The target is a bacterial superoxide dismutase.

Target sequence: MEKPIEEILANLEVLPEQIRGAVRNNGGGFYNHNLYFEIMGPNAGGEPAGELAEKIKEAFGSFDAFKEEFSKAAATRFGSGWAWLVVNKDGKLKVTSTANQDNPLMPGATSCGCSQGTPILGIDVWEHAYYLNYQNRRPDYISAFFNVINWDEVSKKYEATK

Starting binder sequence: MDPAELALDLIAELRDEAESDDDDDDDADEERLLYRSIMRQIFEYLRQKRILRRILRYYFGDDDV

Predicted starting complex, target first:
């Protein structure tokens, strides 16, 4: 994603008031979906390697524990939104969720400032929660997502935060 | 490459995998759910991208978003 969109979303308050909402929704949606598509791939899945794997273990205890926390964030997001793996301002990995087309770049969008930062993985739960009367199918959607995560791309995005 | 093109490639792979499974297979249902979700997200992405570019062009003359 180009540098200007990230800067715009991190500084929405400097925009003219009359476009702030539309830029938040459409800029957020553009950014979120772009990231979503970038970190997916056919026959990907598996687990991260290298420094990202070490940092996940450090932050969450294990890859399985990370998966549980990320899946819980995705499953319990009330209404439309996204769940994220974020590199916060201190360089620490956090799991969080955001409403609608908000994302962790946006001040005040996360429940804790400690979870504000650069997202490196995101799952869209807009369509699953809103589209379906398949309440028992959200876990299936989340499970399927893990099979298509391109962990090499997530690692690349992690390295870009340093 | 445009990330939407990567998503279209993924959809094609998921559709082929779901159609190639001829057993009573829950994995085929999961793949079908996933590619349908991705399809809808591509349309939202394109719409939001178009709207965002229009806003930024009007207010800042910026067509590089």
């Amino acid at each position: 994603m180009e540098k200007p969109i990230e800067e715009i979303l991190a500084n929405l308050e400097v925009l003219p008031e009359q476009i702030r909402g539309a830029v938040r929704n459409n800029g957020g949606g553009f950014y979120n979906h772009n990231l979503y598509f970038e970190i997916m791939g056919p026959n990907a899945g598996g687990e991260p390697a290298g420094e990202l794997a070490e940092k996940i273990k450090e932050a969450f205890g294990s890859f399985d524990a990370f998966k549980e926390e990320f899946s819980k964030a995705a499953a319990t997001r009330f209404g439309s939104g996204w769940a994220w793996l974020v590199v916060n301002k201190d360089g620490k990995l956090k799991v969080t969720s955001t409403a609608n087309q908000d994302n962790p770049l946006m001040p005040g969008a996360t429940s804790c400032g400690c979870s504000q930062g650069t997202p490196i993985l995101g799952i869209d739960v807009w369509e699953h929660a809103y589209y379906l009367n398949y309440q028992n199918r959200r876990p299936d959607y989340i499970s399927a997502f893990f099979n298509v995560i391109n962990w090499d791309e997530v690692s690349k995005k992690y390295e870009a935060t340093k | 490459m445009d990330p939407a093109e990567l998503a279209l490639d993924l959809i094609a792979e998921l559709r082929d995998e779901a159609e190639s499974d001829d057993d009573d297979d829950d994995d085929a249902d999961e793949e079908r759910l996933l590619y349908r979700s991705i399809m809808r997200q591509i349309f939202e992405y394109l719409r939001q991208k178009r709207i965002l570019r229009r806003i930024l062009r009007y207010y800042f003359g910026d067509d590089d978003v």

All structures and changes in binding described here are computational predictions, not measurements.

## Candidate 1: L6R, A7G, R36P

Together, L6R, A7G and R36P are expected to reduce affinity. In the binder's first helix, Ala7 rests against target Phe37 and Leu6 grazes it, while Arg36, in the second helix, has no steady partner. The mutant cannot be placed reliably. Glycine and proline may both weaken the helices.

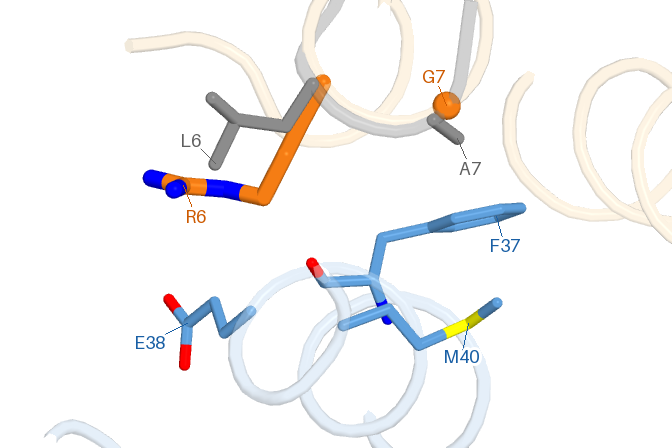
L6R and A7G near target Phe37, Glu38 and Met40, with old side chains in gray, new ones in orange and target residues in blue. The close-ups each come from a single predicted structure, whose polar contacts are dashed; the text follows the consensus of the predictions, so the two can differ.

## Candidate 2: R36P, I38T

Pairing R36P with I38T is expected to reduce affinity sharply. No dependable binding mode emerges. Binder Ile38 originally lies against target Met40, so a smaller, polar threonine may compound the strain of a helical proline.

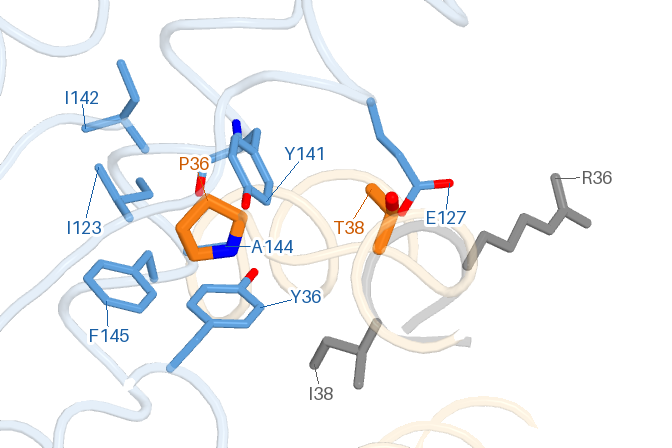
R36P and I38T, overlaid on the parent's pose, near target Tyr36, Tyr141 and Phe145.

## Candidate 3: R40M, Q48D

R40M and Q48D are expected to leave affinity essentially unchanged. Binder position 40 trades a glancing contact with target Tyr131 for one with His128. At position 48, aspartate hydrogen-bonds to target Asn26, whereas glutamine bonds to His33, plausibly an even exchange. The starting design remains the parent sequence.

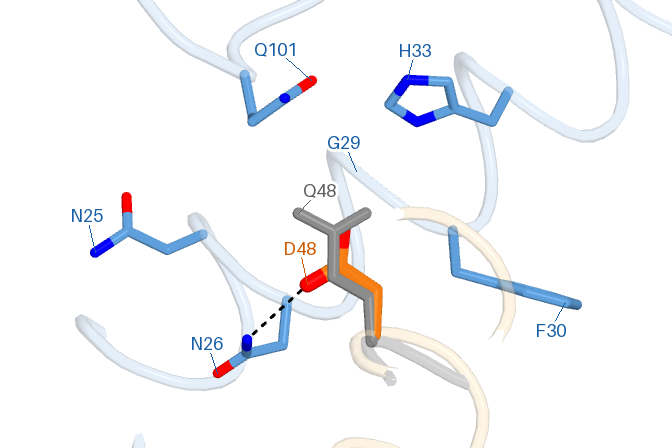
Q48D beside target Asn26, Gly29, Phe30 and His33.

## Candidate 4: Q41D, L52I

The combination of Q41D and L52I is expected to enhance affinity. Binder Asp41 keeps glutamine's contacts with target His33, Tyr36, Phe37 and Asp124, despite sharing the charge of the last. Binder Ile52 retains target Asn26, Gly27 and Phe30 and adds Val23. This extra nonpolar packing may help, although the two effects cannot be separated. Both mutations enter the parent sequence.

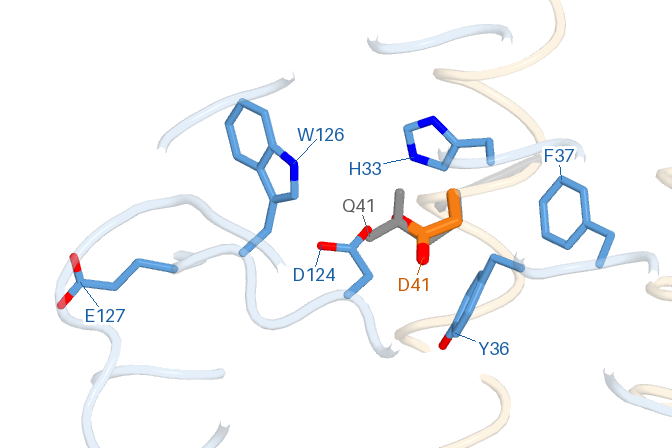
Q41D among target His33, Tyr36, Phe37 and Asp124.

## Candidate 5: I42L

On its own, I42L is expected to enhance affinity. Either side chain at this second-helix position meets target Phe37, and small contacts elsewhere are lost, so the contacts do not explain the gain. Leucine may fit the ring better or favor the helix more. It is carried forward.

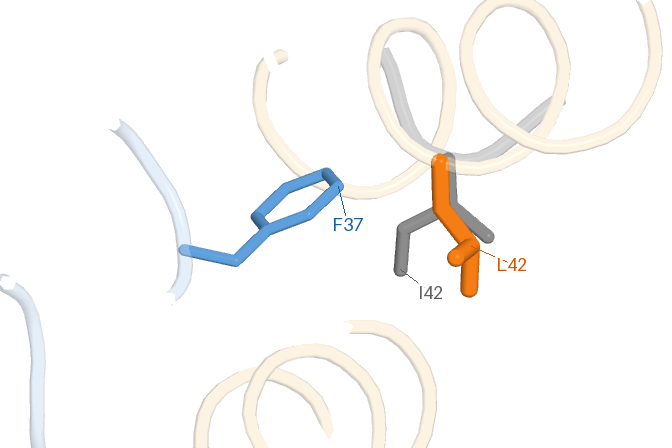
I42L next to target Phe37.

## Candidate 6: L42F, I55W, L56M

With L42F, I55W and L56M, a large reduction in affinity is expected. In the parent sequence, Leu42 meets target Phe37, Ile55 meets Ile19 and Ala22, and Leu56 meets Ile8. The mutant's position is uncertain, perhaps because the new aromatic rings crowd surfaces suited to aliphatic side chains.

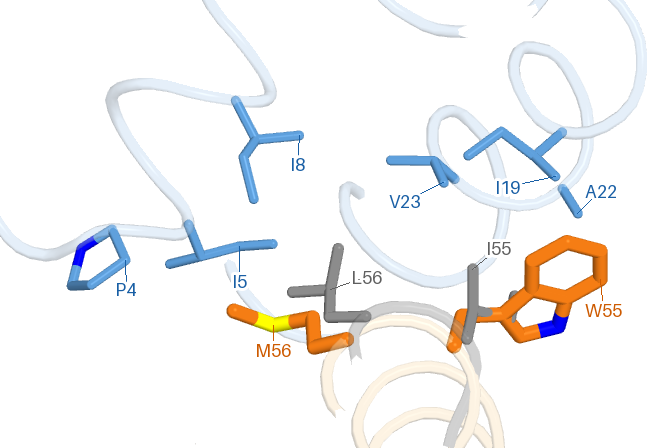
I55W and L56M near target Ile8, Ile19 and Ala22.

## Candidate 7: E30H, R40V

No appreciable change in affinity is expected from E30H and R40V. Binder His30 touches target Ala144 and removes glutamate's like-charge approach to Asp140. Binder Val40 contacts target His128, as arginine does in the parent sequence. Any electrostatic relief seems small or offset, and neither mutation is kept.

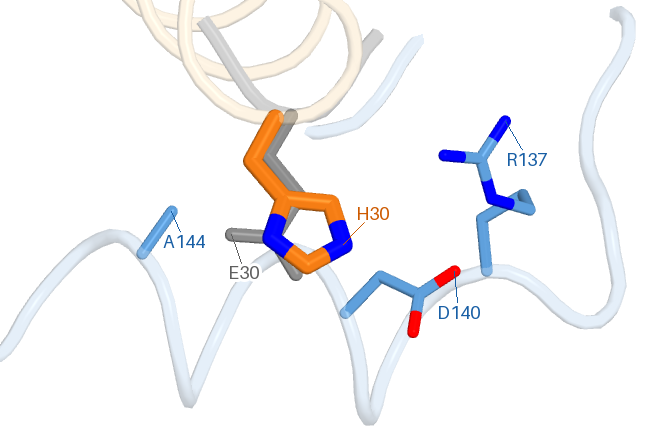
E30H near target Arg137, Asp140 and Ala144.

## Candidate 8: A7Y, Y45N

A7Y with Y45N is expected to reduce affinity substantially. Binder Tyr45 normally spans target Phe30, His33, Asn34 and Phe37, a surface too broad for asparagine to cover. Tyrosine at binder position 7 may also crowd target Phe37. Both explanations are tentative because the mutant has no reliable placement.

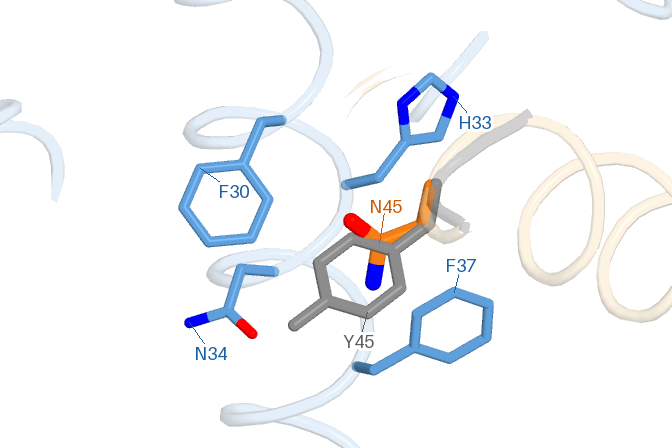
Y45N facing target Phe30, His33, Asn34 and Phe37.

## Candidate 9: D29F, D41K

Introducing D29F and D41K is expected to reduce affinity. Binder Phe29 lies against target Arg137, which aspartate only brushes. Binder Lys41 removes the like-charge pairing with target Asp124 but loses the Phe37 contact and the His33 hydrogen bond that Asp41 makes in the parent sequence. Fit may matter more here than charge complementarity.

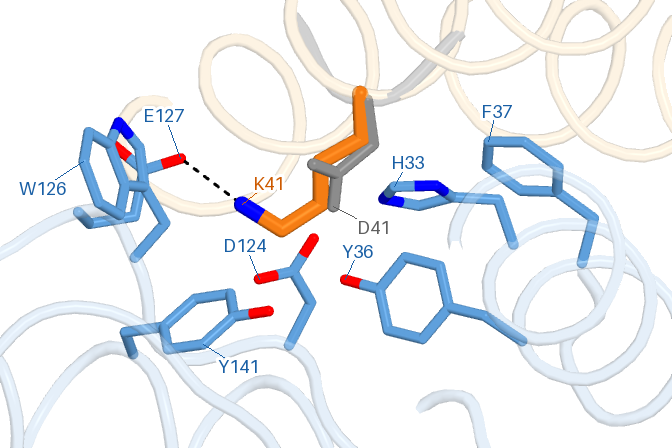
D41K among target His33, Tyr36, Phe37 and Asp124.

## Candidate 10: R36P

R36P alone is expected to reduce affinity. The proline reaches target Asn133, where arginine has no lasting contact, but binder Leu33 loses target Arg137. Lacking a backbone amide hydrogen, proline probably disturbs the second helix, which may also have contributed in candidates 1 and 2.

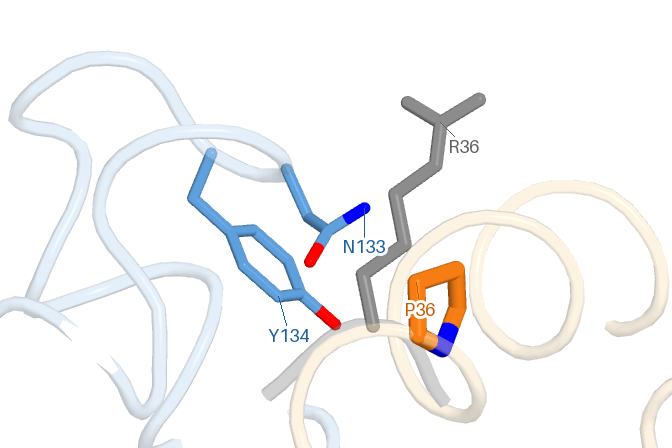
R36P near target Asn133 and Tyr134.

## Candidate 11: E30Y, R47S, K49M

Affinity is expected to fall steeply with E30Y, R47S and K49M. Binder Tyr30 replaces a like-charge encounter with a hydrogen bond to target Asp140, Ser47 gives up a faint contact with target Asn26, and Met49 stays on target Phe30. Elsewhere, binder Leu33 loses target Tyr141 and binder Leu10 loses target Gly41. These losses suggest a shifted fit but implicate no single mutation.

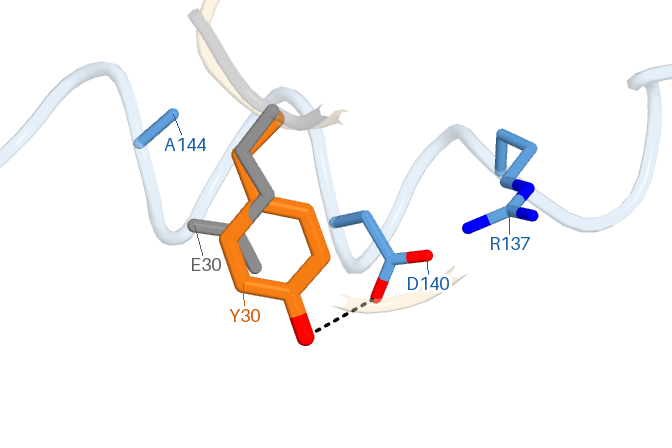
E30Y near target Arg137, Asp140 and Ala144.

## Candidate 12: R40P

The single mutation R40P is expected to reduce affinity severely. Binder Arg40 contacts target His128, whereas the proline variant has no trustworthy binding mode. Because methionine and valine were tolerated here in other candidates, the likely cause is backbone distortion beside binder Asp41 rather than loss of arginine.

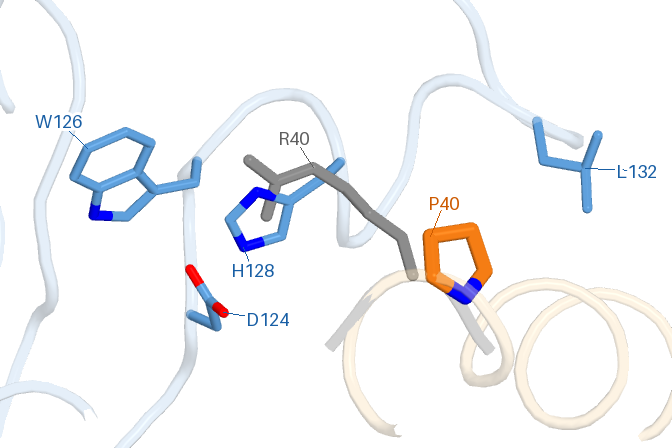
R40P near target Trp126, His128 and Leu132.

## Candidate 13: L6R, I38Q, Q48E

Combining L6R, I38Q and Q48E is expected to reduce affinity greatly. The mutations alter binder Leu6 at the edge of target Phe37 and Glu38, binder Ile38 against target Met40, and binder Gln48, which hydrogen-bonds to target His33. The resulting arrangement is uncertain. As in candidate 2, a polar residue facing Met40 is a plausible but unisolated cause.

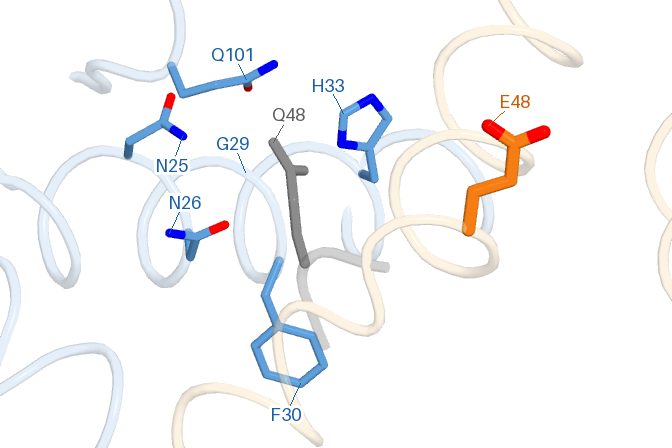
Q48E, overlaid on the parent's pose, near target Asn26, Gly29 and His33.

## Candidate 14: D41E, D64N

For D41E and D64N, reduced affinity is expected. Binder Glu41 keeps aspartate's partners, adds target Ala129 and hydrogen-bonds to target His128, but binder Leu33 and Ser37 both lose target Tyr141. Since loop position 64 has no steady contact in either form, the longer glutamate may be responsible, nudging the helix away.

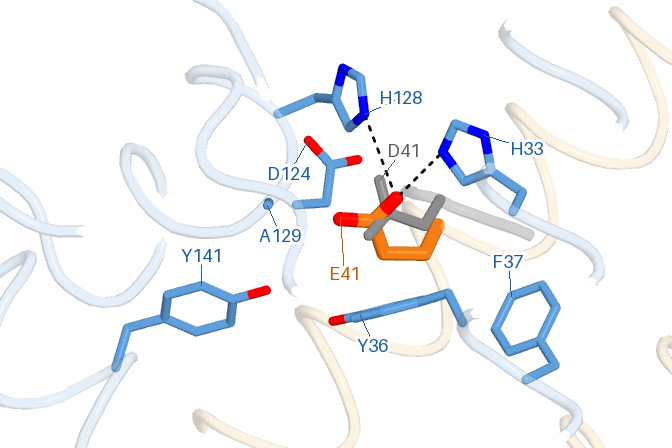
D41E among target His33, Asp124, His128 and Tyr141.

## Candidate 15: L10F

By itself, L10F is expected to reduce affinity markedly. In the first helix, binder Leu10 nestles against target Met40, Gly41, Pro42 and Val148, and phenylalanine keeps all but Pro42. Binder Leu33 also loses target Tyr141, and binder Asp41 loses its hydrogen bond to target His33. The rigid ring appears to unsettle the wider interface.

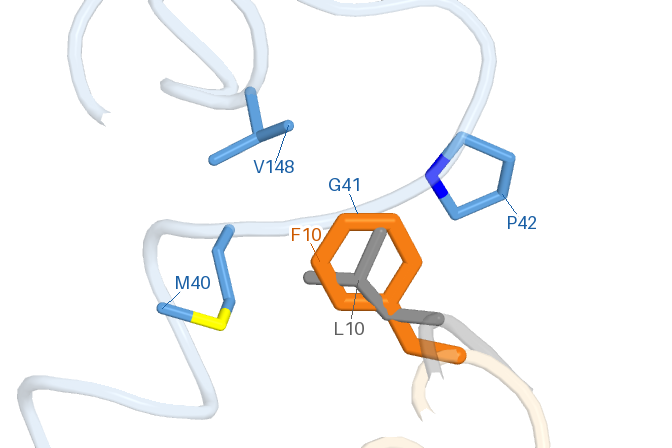
L10F beside target Met40, Gly41, Pro42 and Val148.

## Candidate 16: S37I, V65P

S37I and V65P are together expected to enhance affinity. Like serine, binder Ile37 contacts target Tyr141, but it offers the ring more nonpolar surface. The terminal Pro65 gives up valine's contact with target Phe30. Binder Asp29 gains a salt bridge to target Arg137, and binder Asp41 a hydrogen bond to target Tyr36, suggesting better seating. Both mutations join the parent sequence.

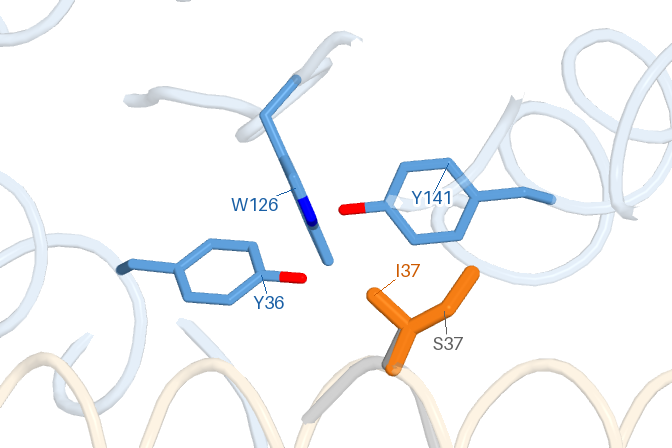
S37I near target Tyr36, Trp126 and Tyr141.

## Candidate 17: E13Y, E30Q, R40I

Enhanced affinity is expected from E13Y, E30Q and R40I. Binder Tyr13 extends glutamate's contact with target Pro42 to Asn43. Binder Gln30 meets target Ala144 and ends the like-charge pairing with Asp140, while binder position 40 moves from target Trp126 to His128. Similar changes at 30 and 40 were neutral in candidate 7, so Tyr13 may contribute, although it is not tested alone. All three mutations are retained.

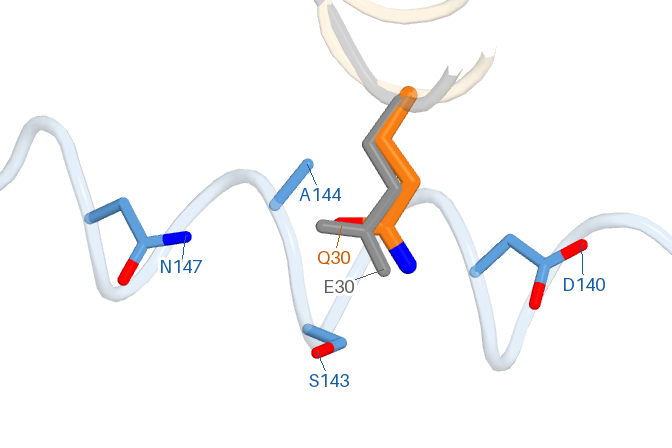
E30Q near target Asp140, Ser143 and Ala144.

## The final design and the target's preferences

Candidate 17 is the best design overall, with a confidently modelled interface and an affinity expected to be far higher than that of the starting binder. It carries E13Y, E30Q, S37I, R40I, Q41D, I42L, L52I and V65P.

Final binder sequence: MDPAELALDLIAYLRDEAESDDDDDDDADQERLLYRIIMIDLFEYLRQKRIIRRILRYYFGDDDP

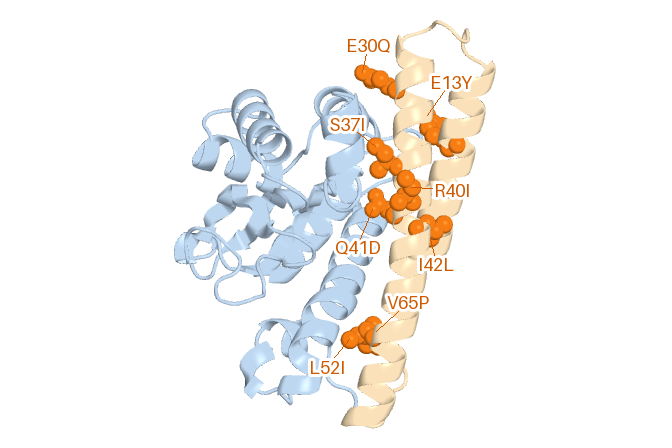
The final complex, with the target in pale blue, the binder in pale orange and side chains that differ from the start as orange spheres.

The predictions favor a long helix with closely fitting nonpolar side chains, supported by a second helical contact. Binder Ala7, Leu42 and Tyr45 gather around target Phe37, and binder Leu10 and Ile38 cover target Met40. Binder Leu33, Leu34 and Ile37 meet target Tyr141, while binder Ile52, Ile55, Leu56, Tyr59 and Phe60 cover the target's N-terminal region. The clearest evidence, from single mutations, supports leucine at binder positions 10 and 42.

Among polar positions, the predictions favor a short aspartate at binder 41, which hydrogen-bonds to target His33, Tyr36 and His128 despite the nearby Asp124. Binder Asp29 pairs with target Arg137, and neutral Gln30 and aromatic Tyr13 suit the edges, although these preferences rest on combined mutations.

The predictions disfavor helical proline at binder 36 or 40 and phenylalanine at 10. Less certainly, they disfavor polar residues at 38, longer charged residues at 41, loss of Tyr45, and aromatic bulk at 7, 42 or 55. A new hydrogen bond appears to offer little when packing against target Tyr141 is lost.